Q: Which surface of its target, an ester cyclase from Actinomycetes, does this nanobody cover?

Target: MHADFRNHTASPGQSPGRDGVRVATEALHAAFSDFQVELLHCIGADDVVSTHKVFRGRHTGEWFGVPASGRPVEFAIMDITRYRDGLMVEHWAVADALTLLHQTGALG

Starting nanobody: QVQLQESGGGLVQAGGSLRLSCAASGNIDSNYYVGWYRQAPGKEREFVAGIIDTTTYYADSVKGRFTISRDNAKNTVYLQMNSLKPEDTAVYYCAALELHTLLQYWGQGTQVTVSS

Predicted structure:
């Protein structure tokens, strides 16, 4: 499974994660250029896929209220996605937000 | 969904103090970074102070004068601003970042004006 895998669905009963994930993804693409993704691990079992990815880019747009710094960014995301009928139905993700906050200067 | 509302802004003389409040409509627990940012007219928005759990961060320009704190029972984050200077005049925004999704939430801002 490639690191360009996009999350477009959430399970019933989970908060509006699908819209939230889309909004967060769009904000990342607006703020960072030359985005590259390295897939470190991809593990599948039954209807579930888990990935461990490293995102790399350059801080060339505003992100989280902080103007572009021109600095490189590199941070990890791990996720778990459940599929049904070839479509994503559930998604969980953890991003290394503290590293990203430091790299962009969002913490000064 | 999290909605943030700032309050406590106003006009104050240089050397005075204000306390800003950021009340959240959703539960903002240890999975959220919460920060204060400010923007003066014609300038870019800049970091003021932030908190993750119990760890706090401050811009150099406010260190020693401003204190960020969190009251989990009230679901509220505070910015105590002491020894205010005219240079602190700005619209102050509360912002939250959901750490696992990177989803951003912003308040509408509160004006702080420091007169000499």
């Amino acid at each position: 499974m490639h690191a360009d895998f996009r999350n477009h669905t959430a399970s019933p009963g989970q908060s509006p994660g699908r819209d939230g994930v889309r909004v967060a993804t769009e904000a990342l693409h607006a703020a960072f250029s030359d985005f590259q993704v390295e897939l470190l691990h991809c593990i599948g079992a039954d209807d579930v896929v888990s990935t461990h990815k490293v995102f790399r880019g350059r801080h060339t747009g505003e992100w989280f209220g902080v103007p572009a710094s021109g600095r490189p960014v590199e941070f990890a995301i791990m996720d778990i996605t459940r599929y049904r009928d070839g479509l994503m139905v559930e998604h969980w993700a953890v991003a290394d937000a503290l590293t990203l906050l430091h790299q962009t200067g969002a913490l000064g | 969904q999290v909605q943030l509302q700032e309050s406590g802004g106003g006009l104050v003389q240089a050397g005075g103090s204000l306390r800003l409040s950021c009340a959240a409509s959703g539960n903002i627990d240890s999975n959220y970074y919460v920060g204060w940012y400010r923007q003066a007219p014609g300038k870019e928005r800049e970091f003021v102070a932030g908190i993750i759990d119990t760890t706090t961060y401050y811009a150099d320009s406010v260190k020693g004068r401003f204190t960020i704190s969190r009251d989990n029972a009230k679901n509220t984050v505070y910015l105590q601003m002491n020894s205010l200077k005219p240079e602190d005049t700005a619209v102050y925004y509360c912002a939250a970042l959901e750490l696992h999704t990177l989803l951003q939430y912003w308040g509408q801002g509160t004006q702080v004006t420091v007169s000499s």

A: It covers a largely hydrophobic stretch. Framework and CDR residues surround the target's loop residues F64 and L107, while CDR3 reaches across to target strand and helix residues, including A95 and L28. Numbering is sequential along each chain, and mutations are always in the nanobody. All structures and binding outcomes here are computed, not measured.

Q: What does Y33F do in CDR1?

A: The modelled interaction gets stronger. Both rings lie against the target's F64, L101 and L107, so the benefit may come from removing a hydroxyl from greasy surroundings. F33 becomes part of the parent sequence, the best design so far, against which each mutant is compared.

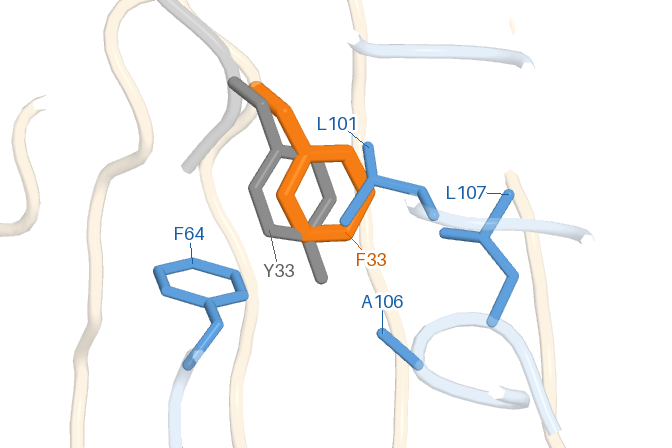
Y33F beside target F64, L101, A106 and L107, with the old side chain gray, the new one orange and the target's residues blue. The close-ups each come from a single predicted structure, whose polar contacts are dashed; some don't hold up in repeat predictions, and the text doesn't count them.

Q: And L97Y, in CDR3?

A: This mutant is far less likely to bind, by the model. The leucine nestles against target W63, F64 and L101, whereas tyrosine yields no reliable placement of the nanobody. A larger, polar-tipped ring probably fits that hydrophobic spot poorly.

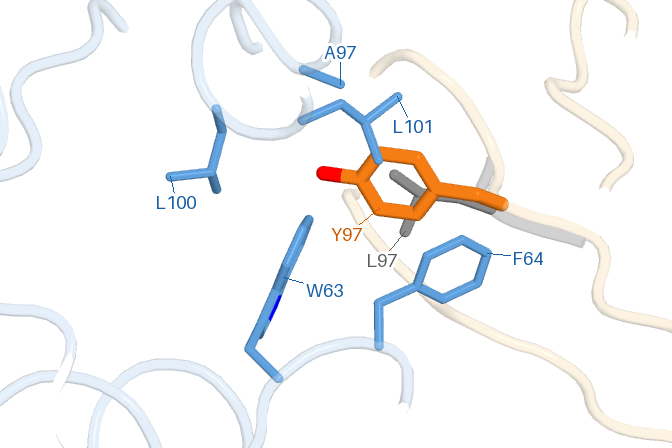
L97Y laid onto the earlier design's pose, near target W63, F64 and L101.

Q: How does Y32I/Y105L fare?

A: The modelled interaction weakens. In CDR1, Y32 hydrogen-bonds to target S11, and in CDR3, Y105 bonds to and rests against target Q14. Neither aliphatic replacement keeps a lasting contact. New contacts elsewhere apparently fail to compensate, though the cost cannot be assigned to either mutation alone.

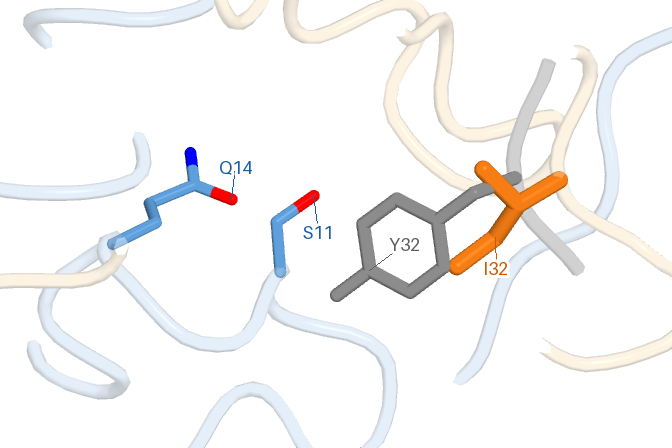
Y32I with target S11 and Q14.

Q: What about Y32W/F33L?

A: Binding is less likely, by the model. W32 touches target S11 without the tyrosine's hydrogen bond, while L33 keeps the same hydrophobic partners as phenylalanine. The nanobody's Q104 also loses its bond to the backbone of target F64. The lost bonds or the smaller side chain at 33 could be responsible.

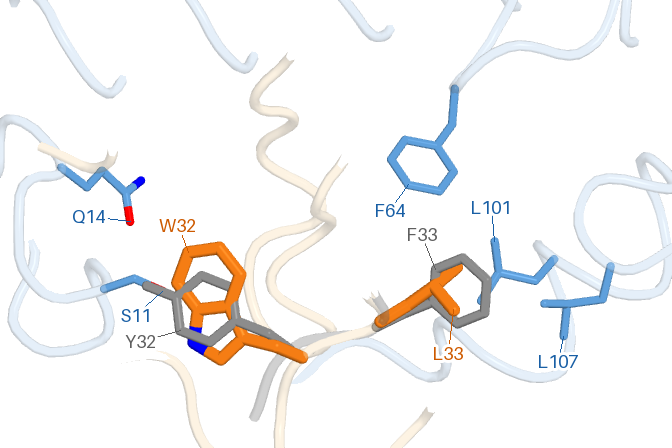
Y32W/F33L among target S11, Q14, F64, L101 and L107.

Q: What happens with L99F/L102I in CDR3?

A: It gives a weaker modelled interaction. F99 meets target A97 just as leucine does. I102 still reaches target L28 and A97 but loses F75 and A95, despite new contacts forming elsewhere. Isoleucine branches closer to the backbone and may fill this site less well, although F99 could also contribute.

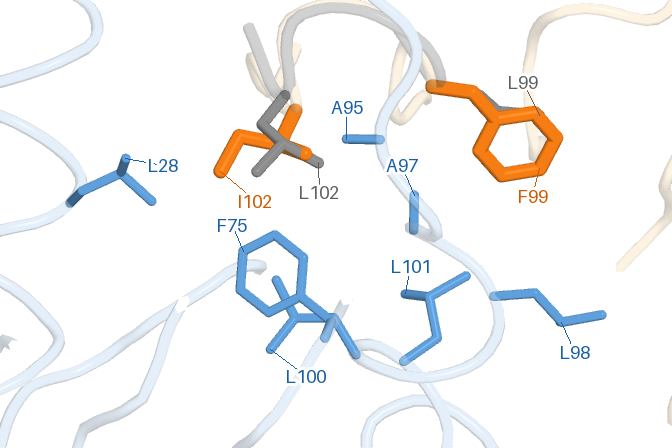
L99F/L102I near target L28, F75, A95 and A97.

Q: And T101E, in the same loop?

A: The modelled interaction is essentially unchanged. Threonine only grazes target N7, T9, A10 and A24, while glutamate hydrogen-bonds to N7 and T9 and leans on Q14. The cost of taking a charge out of water may cancel those gains. The parent sequence keeps threonine.

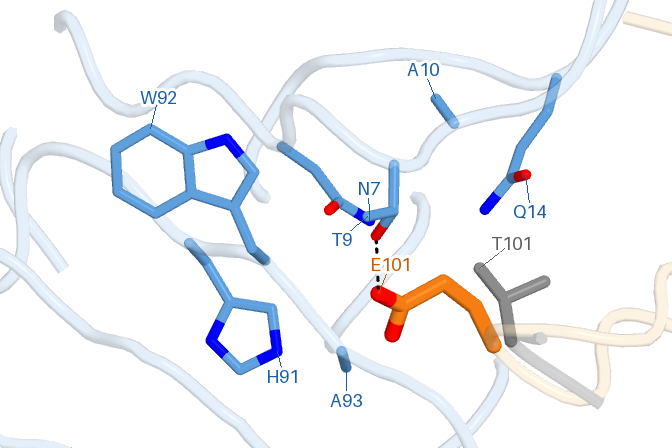
T101E with target N7, T9, A10 and Q14.

Q: Does I52V in CDR2 matter?

A: By the model, binding is about as likely as before. Either side chain merely brushes target L98, so removing a methyl group changes little. The mutation is not kept.

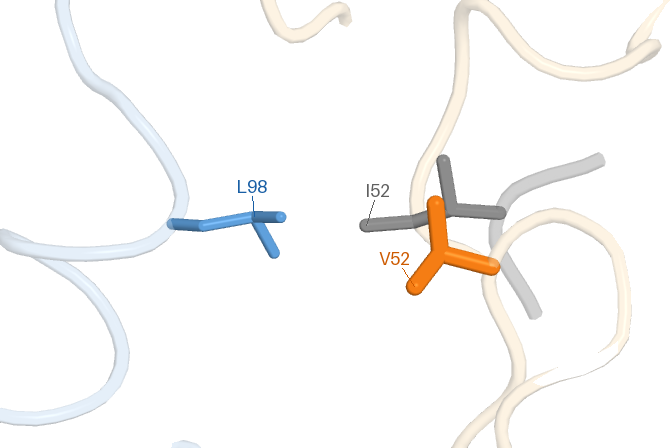
I52V beside target L98.

Q: What does L97A do?

A: The modelled interaction becomes much weaker. No dependable pose remains, and alanine is presumably too short to replace leucine against target W63, F64 and L101. Together with the tyrosine result, this suggests that the site needs a hydrophobic side chain of closely matched size.

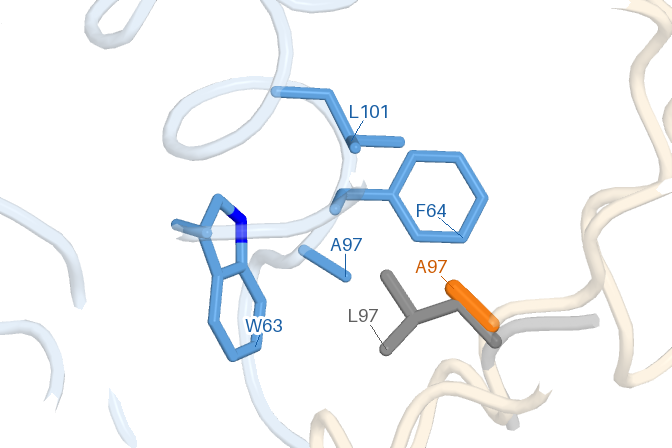
L97A with target W63, F64, A97 and L101.

Q: How about T101Y?

A: The mutant is more likely to bind, by the model. Where threonine hardly makes contact, tyrosine packs against target N7, T9, V21, H91 and A93, and hydrogen-bonds to N7, T9, H91 and the backbone of A93. The nanobody's H100 gains a bond to the backbone of target T9 too. Unlike glutamate, tyrosine combines hydrogen bonding with a broad, uncharged ring, which may explain the difference. Y101 joins the parent sequence.

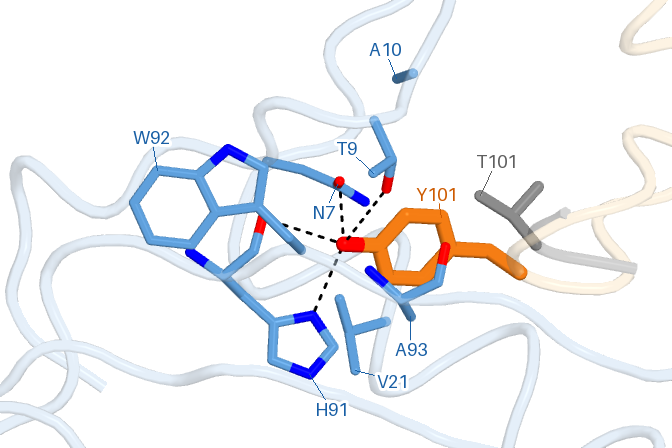
T101Y among target N7, T9, V21, H91 and A93.

Q: What comes of L99P/L103M?

A: The modelled interaction strengthens. Position 99 trades packing on target A97 for a backbone hydrogen bond with target A95. At 103, leucine touches target P16, G20 and A24, and methionine only A24. The nanobody's H100 gains a bond to the backbone of target A93 and leaves V94, while framework E44 and R45 lose their contacts.

Proline may hold CDR3 in a shape suited to pairing with the target's strand, but neither mutation is tested alone. Both are carried forward.

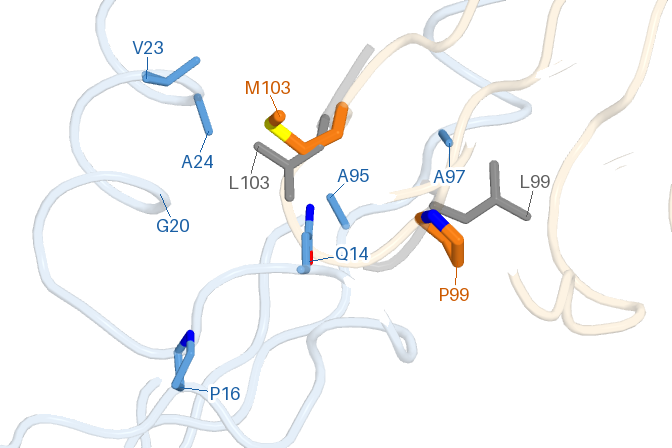
L99P/L103M near target P16, G20, A24, A95 and A97.

Q: And Y57H/Y101F?

A: By the model, binding is far less likely. In the parent sequence, Y57 of CDR2 rests on target L107, and Y101 hydrogen-bonds to target N7 and H91. The mutant has no trustworthy pose. Phenylalanine lacks the hydroxyl for such bonds, and histidine is a more polar partner for leucine, so either mutation or both may be at fault.

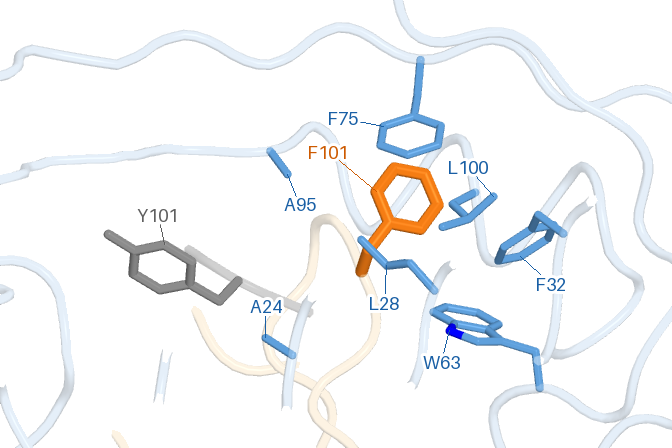
Y101F laid onto the earlier design's pose, with target residues including A24, L28, F75 and A95.

Q: What does N31D do in CDR1?

A: It leaves the modelled interaction about the same. Neither asparagine nor aspartate holds a contact with the target, so the added charge probably stays in water. The parent sequence is unchanged.

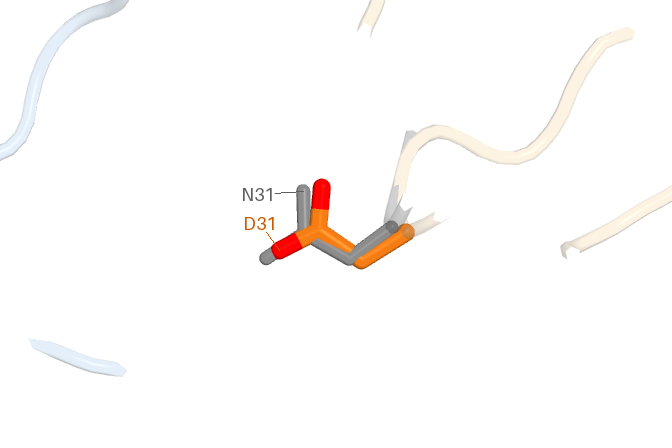
N31D, with no target residue close enough to be drawn.

Q: What about L102K?

A: A much weaker modelled interaction results. Leucine sits among target L28, F75, A95 and A97, and with lysine the nanobody cannot be placed with confidence. Those nonpolar side chains offer nothing to balance a positive charge, which is the likely problem.

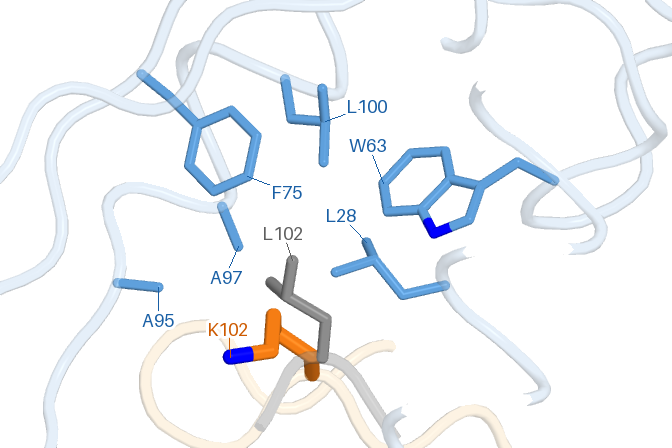
L102K among target L28, F75, A95 and A97.

Q: How does Y57W fare?

A: The mutant is about as likely to bind, by the model. Tryptophan keeps tyrosine's contact with target L107 and adds L98. The position seems to have room for a bigger ring, but the extra contact brings no clear benefit, so tyrosine stays.

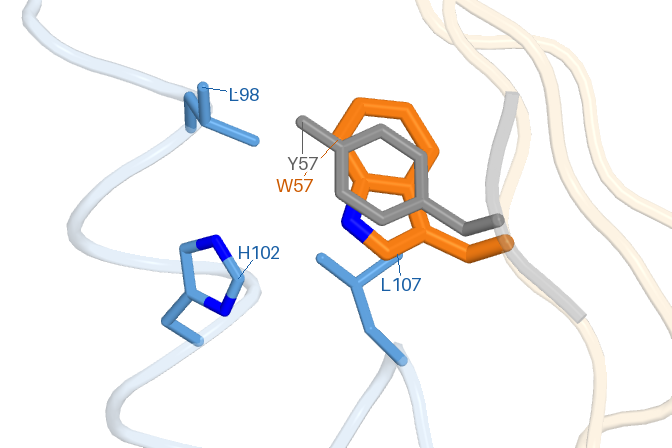
Y57W beside target L98, H102 and L107.

Q: And N27A/N31D in CDR1?

A: The modelled interaction hardly shifts. N27 skims target S11, A27 skims target Q14, and position 31 remains out of steady contact. Both positions appear peripheral, and neither mutation is kept.

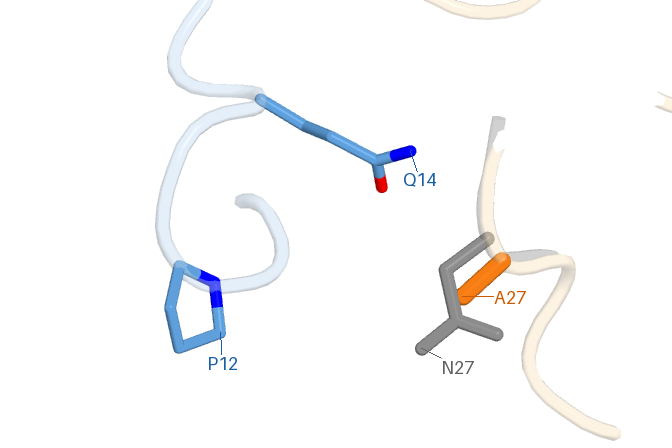
N27A near target P12 and Q14.

Q: What happens with F33Y/Y101T?

A: The modelled interaction gets much weaker. Y33 keeps the contacts with target F64, L101 and L107, but T101 only grazes target N7 and A24, giving up tyrosine's hydrogen bonds and its packing on target H91 and A93. A new contact between M103 and target V23 does not rescue it. The result agrees with the earlier single mutants, which favor F33 and Y101.

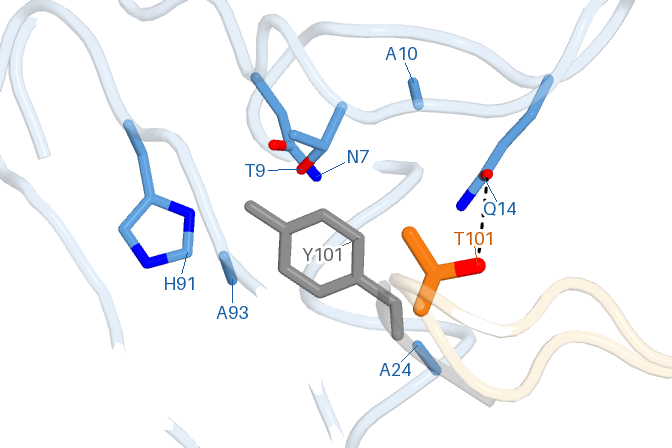
Y101T with target N7, A24, H91 and A93.

Q: Which design is best overall?

A: The one carrying Y33F/L99P/T101Y/L103M. By the model it is far more likely to bind than the starting nanobody, though confidence in its predicted interface is only moderate.

Final nanobody: QVQLQESGGGLVQAGGSLRLSCAASGNIDSNYFVGWYRQAPGKEREFVAGIIDTTTYYADSVKGRFTISRDNAKNTVYLQMNSLKPEDTAVYYCAALEPHYLMQYWGQGTQVTVSS

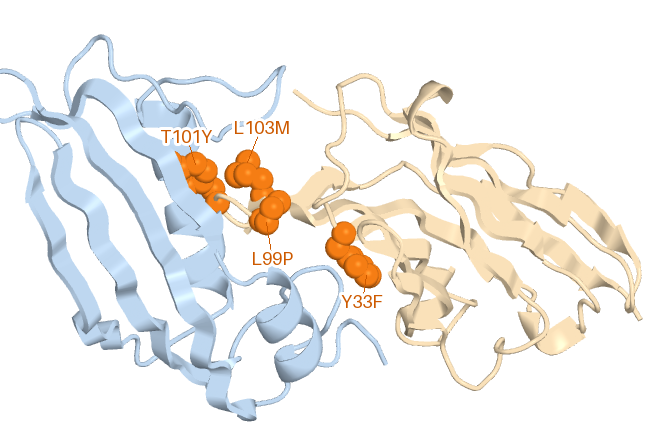
The whole final complex, with the target pale blue, the nanobody pale orange and the side chains that differ from the start as orange spheres.

Q: What does this target want from a binder?

A: The predictions favor well-fitted hydrophobic side chains at three nanobody positions: phenylalanine at 33 against target F64, L101 and L107, leucine at 97 against target W63, F64 and L101, and leucine at 102 against target L28, F75, A95 and A97. At 101 they favor tyrosine, which both packs and hydrogen-bonds around target N7 and H91. P99 and M103 are favored as a pair, with CDR3 bonding to the backbone of the target's strand.

Framework Y37, F47 and W106 also line the interface but are untested. Position 57 takes tyrosine or tryptophan, and 27, 31 and 52 tolerate the changes tried. The predictions argue against alanine or tyrosine at 97, lysine at 102 and a return to threonine at 101. Less firmly, because the evidence comes from paired mutations, they also discourage replacing the tyrosines at 32 and 105.